Nanobody design against a cyanobacterial DUF1257 domain-containing protein

The target is a DUF1257 domain-containing protein from Cyanobacteriota: MSHFSTLRTKITDAEILKSSLCDLGVTVKTEDSIRGYNGQNVRADIVAVLEGDYDIGWSRNADGSFDLIADLWGVAKKHNQTELINSINQKYAVNKTLSEVKRPGLQNANVRLVLQ

The starting nanobody, numbered sequentially along its chain, is: QVQLVESGGGLVQAGDSLRLSCAASGRTSSLNTMAWFRQAPGKEREFVAAIHLSSGTTYYADSVRGRFTISKDNAKNTVNLRMNSLKSEDTAIYYCAARSKSYPLLPGLPEFYDYWGQGTQVTVSS

Predicted starting complex, target first:
Amino acid sequence: MSHFSTLRTKITDAEILKSSLCDLGVTVKTEDSIRGYNGQNVRADIVAVLEGDYDIGWSRNADGSFDLIADLWGVAKKHNQTELINSINQKYAVNKTLSEVKRPGLQNANVRLVLQ
Amino acid sequence: QVQLVESGGGLVQAGDSLRLSCAASGRTSSLNTMAWFRQAPGKEREFVAAIHLSSGTTYYADSVRGRFTISKDNAKNTVNLRMNSLKSEDTAIYYCAARSKSYPLLPGLPEFYDYWGQGTQVTVSS
Repeated sequence: MSHFSTLRTKITDAEILKSSLCDLGVTVKTEDSIRGYNGQNVRADIVAVLEGDYDIGWSRNADGSFDLIADLWGVAKKHNQTELINSINQKYAVNKTLSEVKRPGLQNANVRLVLQ
Repeated sequence: QVQLVESGGGLVQAGDSLRLSCAASGRTSSLNTMAWFRQAPGKEREFVAAIHLSSGTTYYADSVRGRFTISKDNAKNTVNLRMNSLKSEDTAIYYCAARSKSYPLLPGLPEFYDYWGQGTQVTVSS
């Protein structure tokens, strides 16, 4: 019986996702396997390597969005899974917004005002 | 009770290198992780690098990967940050942080750190 769950996300930018994971202090792998229960593995496009025996991964859908793939039971043994997923999504959203307002001459002033 | 003291900050030119040190004192035997954060004027404090003290595993923010190296001195409860190829964007107050819990959930989140230094200024001029 597989314990891997797949959850739809609103994430669409692989480079922003990878950068966001690095900014959270997470080891990132690409085109690699995510660890699950009893040594099971599944492939993912982007992998966040977590403390313990379980990882979180993301794979792109045909519509360009990413699905989150994980053995959420296994992840929950060492982590608050809701808090972990929310932290990743929040960092992605902030970094995505910052990347969209970058313009020469405006980004320093506008970014500081928006982030306050 | 743990006290953290940063040293090594200063004014340097772009392209230069600088080495920061963080010395931990007090009840340091339970420390699990030490990290560097930084805060530039008008910005939120951001993660720079972390190291698990027992395993030596290191973590880096994307903006510093390949330029900065975090390391520990096995004899001294001291953590160093070697900063190469400095840019004006690296100008900030650099803070040392430490965590005594078994493991951090996300080493880059400042709320997981129990102890903080007072910071050391790094200024990178063109």

All structures here are computer models, and every effect on binding is predicted from them rather than measured.

The first variant carries G108P in the nanobody's CDR3. In the starting design, which serves as the initial working design, G108 forms a backbone-to-backbone hydrogen bond with the target's L24, at the end of a helix. Predicted binding is much weaker, and the variant finds no reliable placement on the target. Proline lacks an amide hydrogen and restricts the backbone, and either property could disrupt this close approach.

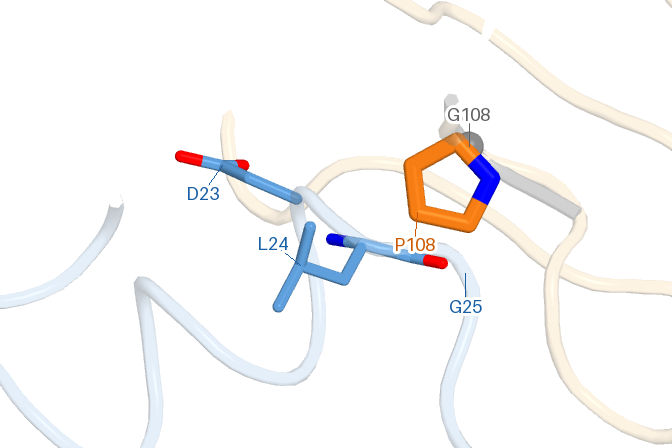
G108P laid onto the earlier pose near target D23, L24 and G25, with the old side chain gray, the new one orange and target residues blue. In every panel, a dashed line is a polar contact in that particular model; some don't hold up in repeat predictions, and the text doesn't count them.

G108D puts an acidic side chain on the same glycine, the backbone partner of target L24. It ranks far worse than the working design, with no dependable binding geometry. Aspartate keeps the amide hydrogen, so the difficulty more likely lies in fitting a side chain here or in losing a backbone shape that glycine adopts easily.

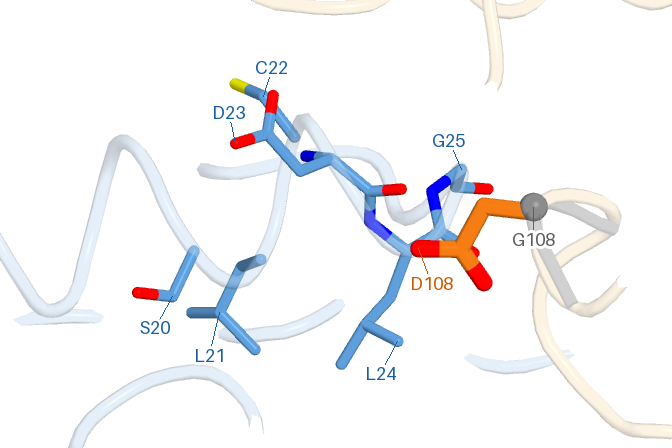
G108D superimposed on the earlier pose, beside target residues S20 through G25.

Next door in CDR3, P107S replaces a proline that rests against the target's loop residue G25. This variant is predicted to bind more weakly, and its position on the target is uncertain. Target G25 has no side chain and offers an exposed stretch of backbone. A proline ring can lie against that surface while stiffening its own loop, and serine probably does neither well.

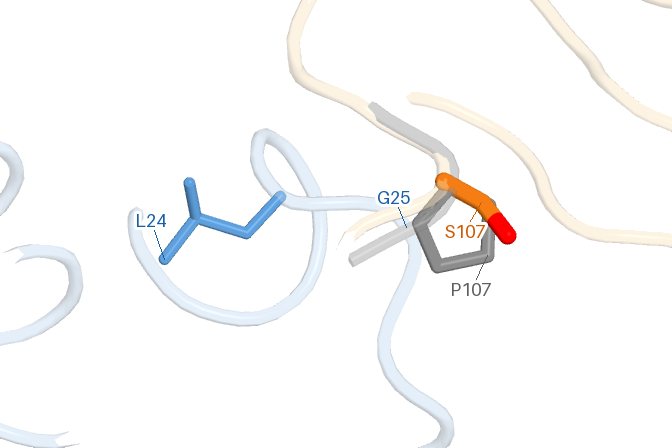
P107S overlaid on the earlier pose, with target L24 and G25.

G108H brings an imidazole ring to the position that bonds with the backbone of target L24. The result ranks much lower, and the model cannot settle on a complex. Histidine's ability to form hydrogen bonds of its own apparently does not make up for the loss of glycine.

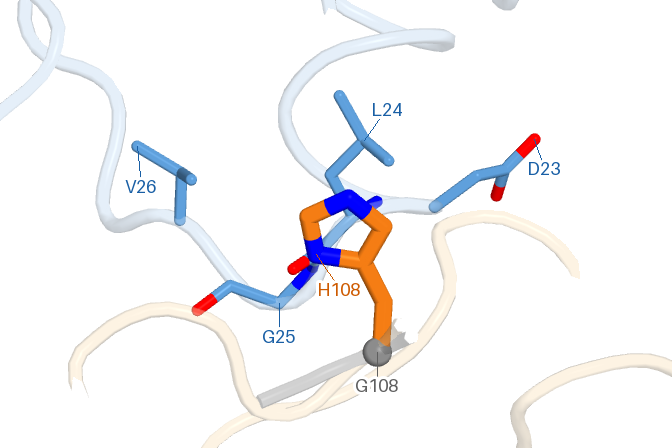
G108H placed in the earlier pose, alongside target D23, L24, G25 and V26.

H52R/S102R/G108S combines three replacements. Binder H52 in CDR2 and S102 in CDR3 have no consistent contact with the target, while G108 supplies the bond to target L24. Predicted binding is far weaker, and no trustworthy pose emerges. Given the single replacements at 108, the serine is the natural suspect, but its effect cannot be separated from that of the arginines.

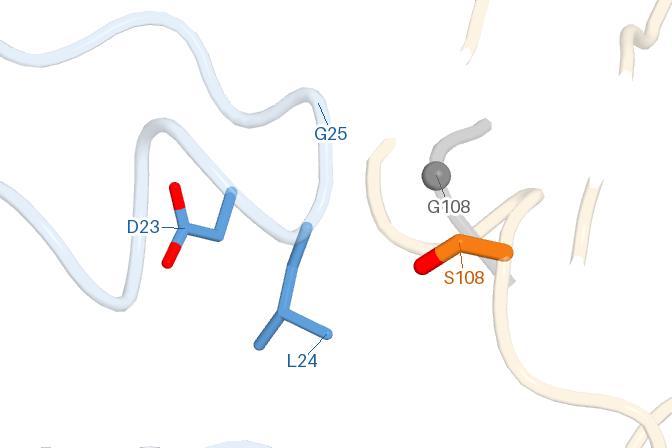
The G108S replacement of H52R/S102R/G108S, near target D23, L24 and G25.

L109G removes a CDR3 side chain that lies against target L24. The variant is predicted to bind much more weakly and has no well-defined placement. Two leucines in contact shield each other's nonpolar surface from water, so glycine probably gives up useful hydrophobic burial, and it may also loosen the loop.

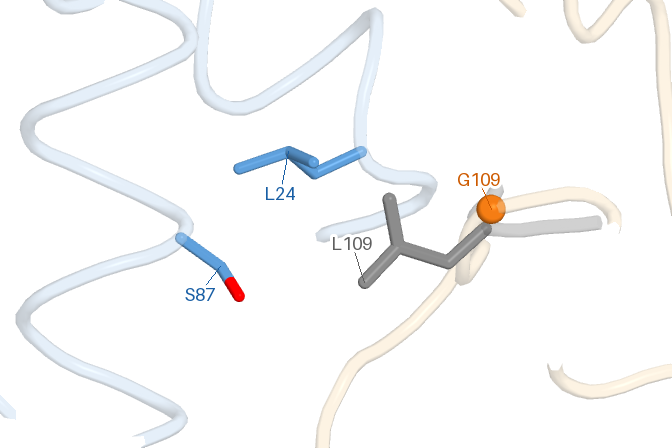
L109G laid onto the earlier pose, with target L24 and S87.

P107I exchanges the proline over target G25 for a branched hydrophobic residue. It ranks far lower than the working design, and the modelled complex is unreliable. Nonpolar character alone does not seem to be enough here, which points to the ring's shape or its hold on the backbone.

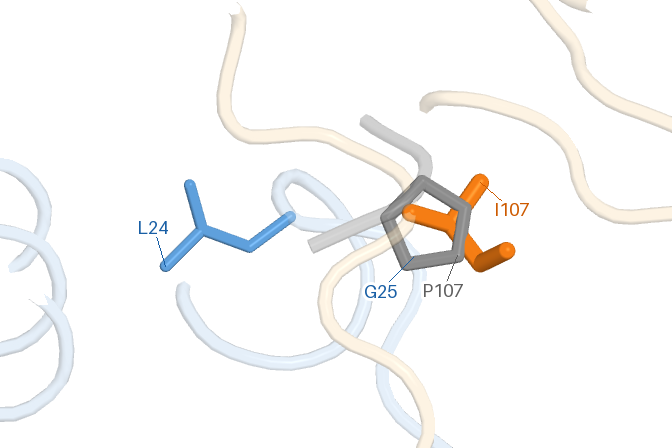
P107I beside target L24 and G25.

H52R/S102K/G108S again changes the non-contacting H52 and S102 together with the glycine that bonds to target L24, this time with lysine at 102. It ranks much worse and yields no credible pose. Neither basic residue at 102 rescues the combination, although the shared H52R and G108S leave open what either would do alone.

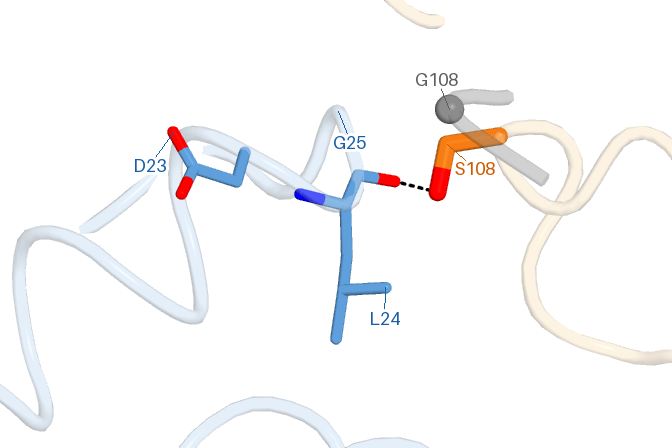
The G108S replacement of H52R/S102K/G108S, near target D23, L24 and G25.

In CDR2, Y59L replaces a tyrosine that sits against target G25. Predicted binding is much weaker, with no settled arrangement of the two proteins. Leucine has neither a flat ring nor a polar group, so it may be a poor match for the exposed backbone of this target loop.

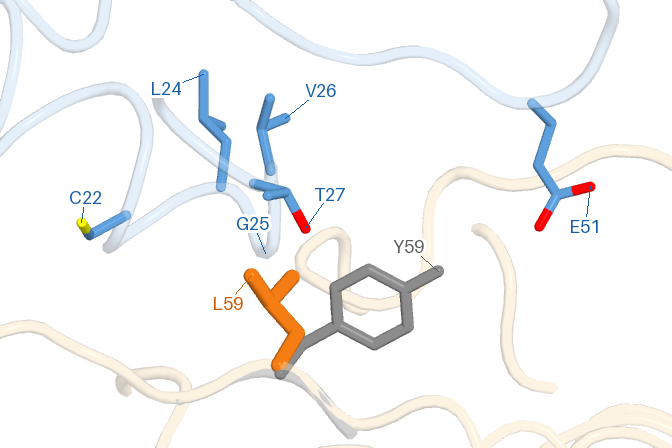
Y59L superimposed on the earlier pose, with target residues including G25, V26 and T27.

P107N tries a polar amide in place of the proline that covers target G25. The variant ranks far worse, and its pose remains unresolved. Serine, isoleucine and asparagine differ in size and polarity yet all fall short, which suggests that proline itself helps position the neighbouring G108.

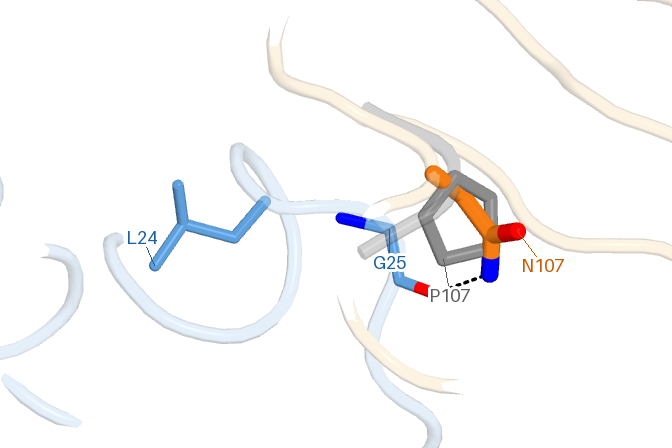
P107N next to target L24 and G25.

Y59N/K101R/P104T changes the tyrosine against target G25 along with two CDR3 residues, K101 and P104, that make no lasting contact with the target. This variant is predicted to bind more tightly and becomes the working design. N59 stays against G25 and adds hydrogen bonds to the G25 backbone and to target T27. R101 still has no regular partner, T104 only grazes target K78 and H79, and the framework residue F47 loses its contact with target D23. The asparagine's bonds are the most visible explanation, though this variant alone cannot divide the credit among the three replacements.

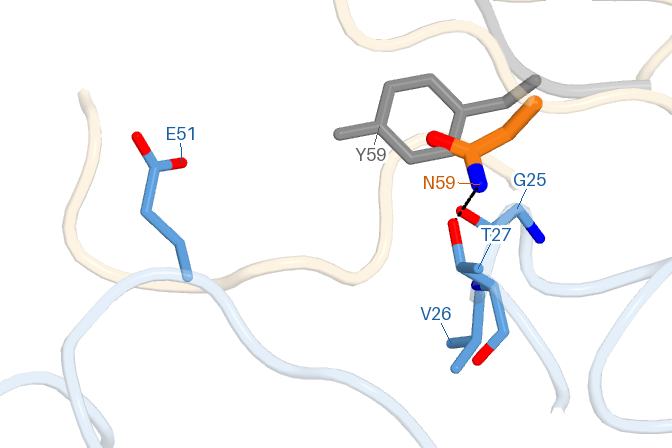
The Y59N replacement of Y59N/K101R/P104T, with target G25, V26, T27 and E51.

On the new working design, G108F puts a large aromatic group on the glycine that pairs with the backbone of target L24. It ranks much lower, and no convincing complex forms in the model. Acidic, polar and hydrophobic replacements have now all fared badly at 108, consistent with a position that needs glycine's small size or conformational freedom.

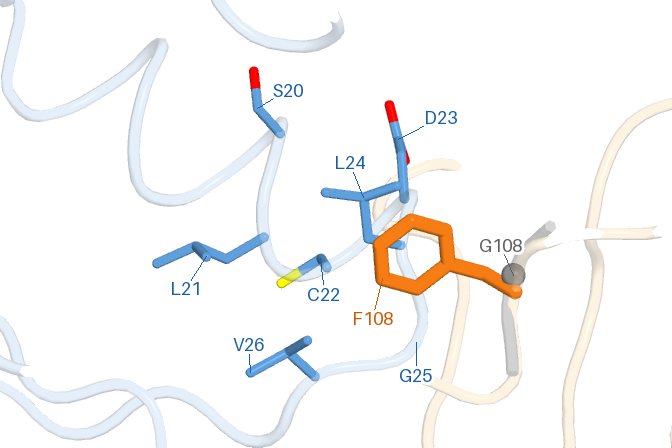
G108F overlaid on the earlier pose, beside target residues S20 through V26.

L105H alters a CDR3 leucine that, in the working design, touches target L50, E51 and H79. Predicted binding is much stronger, and the replacement is carried forward. H105 trades those contacts for a hydrogen bond to E83 on a target helix. Elsewhere, binder F47 regains target D23, and binder L106 now reaches target V26. A hydrogen-bond donor plausibly suits this acidic neighbourhood better than leucine does, and the added contacts suggest that part of the gain comes from a better overall seating of the nanobody.

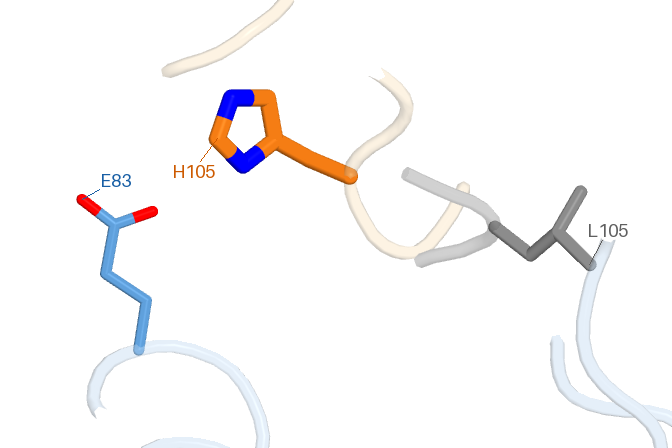
L105H and target E83, with the previous binder laid onto the new pose.

N59Y restores the original CDR2 tyrosine, replacing the asparagine that touches target G25 and hydrogen bonds to its backbone and to T27. The reversion ranks far worse than the working design. Y59 still lies against G25 but makes neither hydrogen bond. As a single replacement, it shows that asparagine matters in this background, probably because a short amide reaches polar groups that tyrosine's distant hydroxyl misses and leucine cannot bond to.

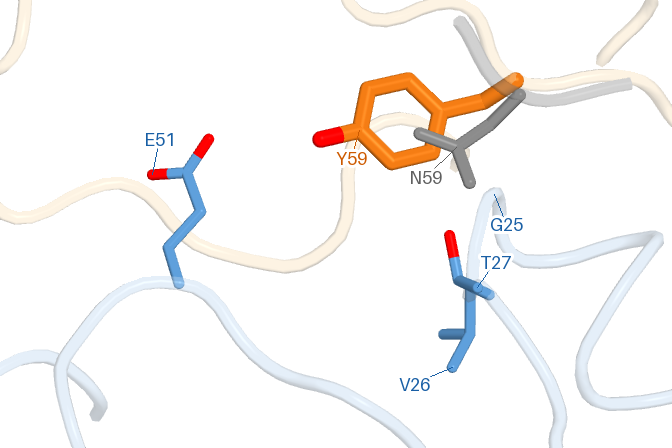
N59Y with target G25, V26, T27 and E51.

Y103N shortens a CDR3 side chain that leans on target K78. This variant ranks higher and takes over as the working design. N103 makes only glancing contact with target E51 and K78, but binder R99 gains a salt bridge with E51. Meanwhile, N59 loses its bond to the G25 backbone and keeps the one to T27. The benefit seems to be indirect: removing the ring may let the loop shift enough for the charged pair to form.

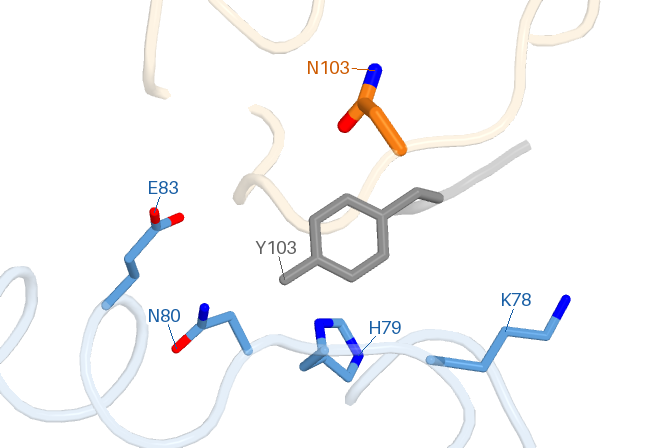
Y103N near target K78, H79, N80 and E83.

L109V trims the leucine against target L24 to a shorter hydrophobic residue. It is predicted to bind much more weakly. V109 scarcely reaches L24, and binder L106 loses its contact with target V26. Together with L109G, this suggests that leucine's reach is needed, both to cover L24 and to keep the rest of the loop seated.

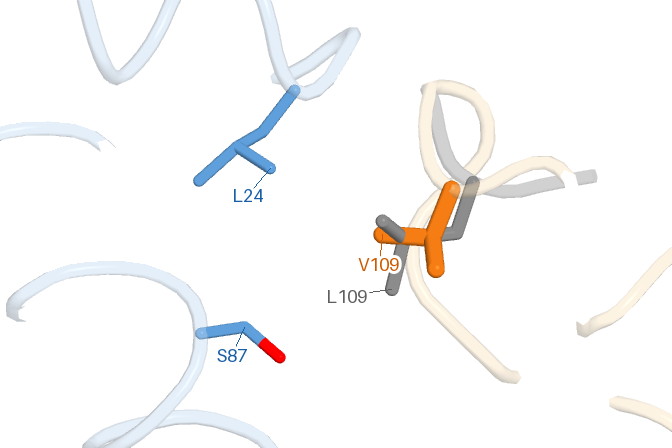
L109V with target L24 and S87.

L106K/P107Y/L109K changes three CDR3 residues: L106, which contacts target L24, V26 and L84; P107, over target G25; and L109, against target L24. The variant ranks far lower and cannot be placed with confidence. Burying lysines against a nonpolar patch would be costly, and the proline is lost too, but the individual contributions are unknown.

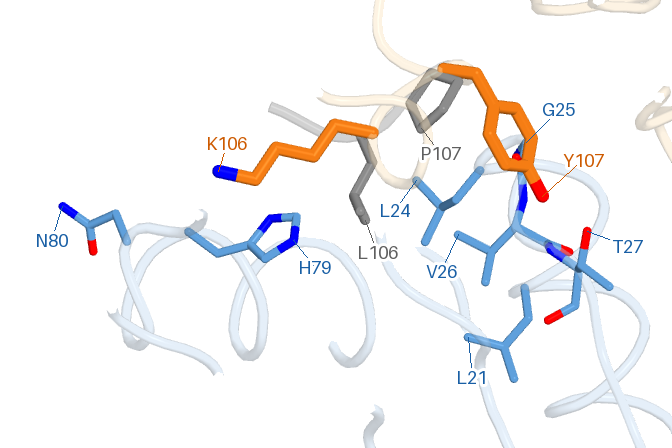
L106K and P107Y laid onto the earlier pose, with target residues including L24, G25, V26 and H79.

T104I/L106F/L109N replaces the threonine now resting on target H79, the leucine that meets target L24, V26 and L84, and the other leucine on L24. Predicted binding is far weaker, with no dependable pose. Losing L109 could be enough to explain this, given the single replacements there, so the variant says little about isoleucine at 104 or phenylalanine at 106.

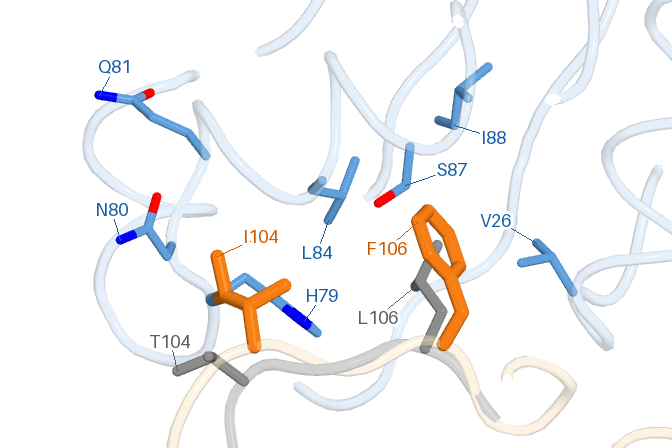
L106F and T104I among target residues including V26, H79, N80 and L84.

The best design overall is the working design reached with Y103N, which carries Y59N/K101R/Y103N/P104T/L105H. It ranks far better than the starting nanobody, and its interface is modelled with confidence. Its sequence is: QVQLVESGGGLVQAGDSLRLSCAASGRTSSLNTMAWFRQAPGKEREFVAAIHLSSGTTNYADSVRGRFTISKDNAKNTVNLRMNSLKSEDTAIYYCAARSRSNTHLPGLPEFYDYWGQGTQVTVSS

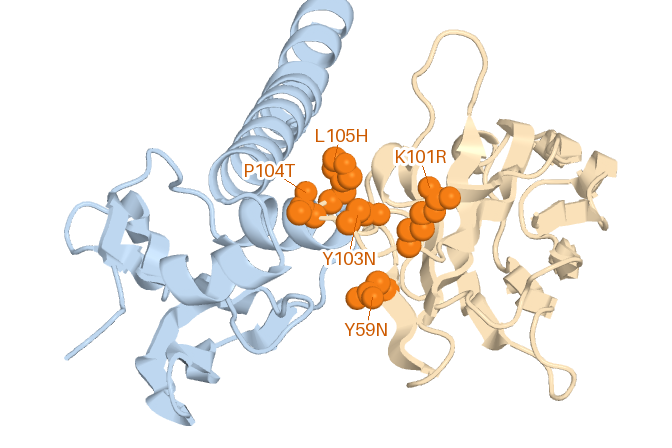
The final complex, with the target pale blue, the binder pale orange and the side chains that differ from the start shown as orange spheres.

The predictions favor a binder that grips the target's helix end and loop around L24 and G25 with the CDR3 segment L106, P107, G108 and L109. That means proline over G25, glycine for the backbone bond to L24, and a full-length leucine at 109. L106 covers target L24, V26 and L84, although it is never replaced alone. The framework adds F47 against target D23 and G25, and D62 with hydrogen bonds to target S19 and D23; neither position is varied.

Around this core, the models prefer polar residues. Asparagine at binder position 59 bonds to target T27, and asparagine at 103 accompanies the salt bridge between binder R99 and target E51. Histidine is strongly favored over leucine at 105, though its bond to target E83 is not among the steady contacts of the final model. T104, which rests on target H79, and R101 have no separately demonstrated benefit. The changes to avoid, on these predictions, are adding a side chain at 108, replacing the proline at 107, shortening L109, and putting leucine or tyrosine in place of N59.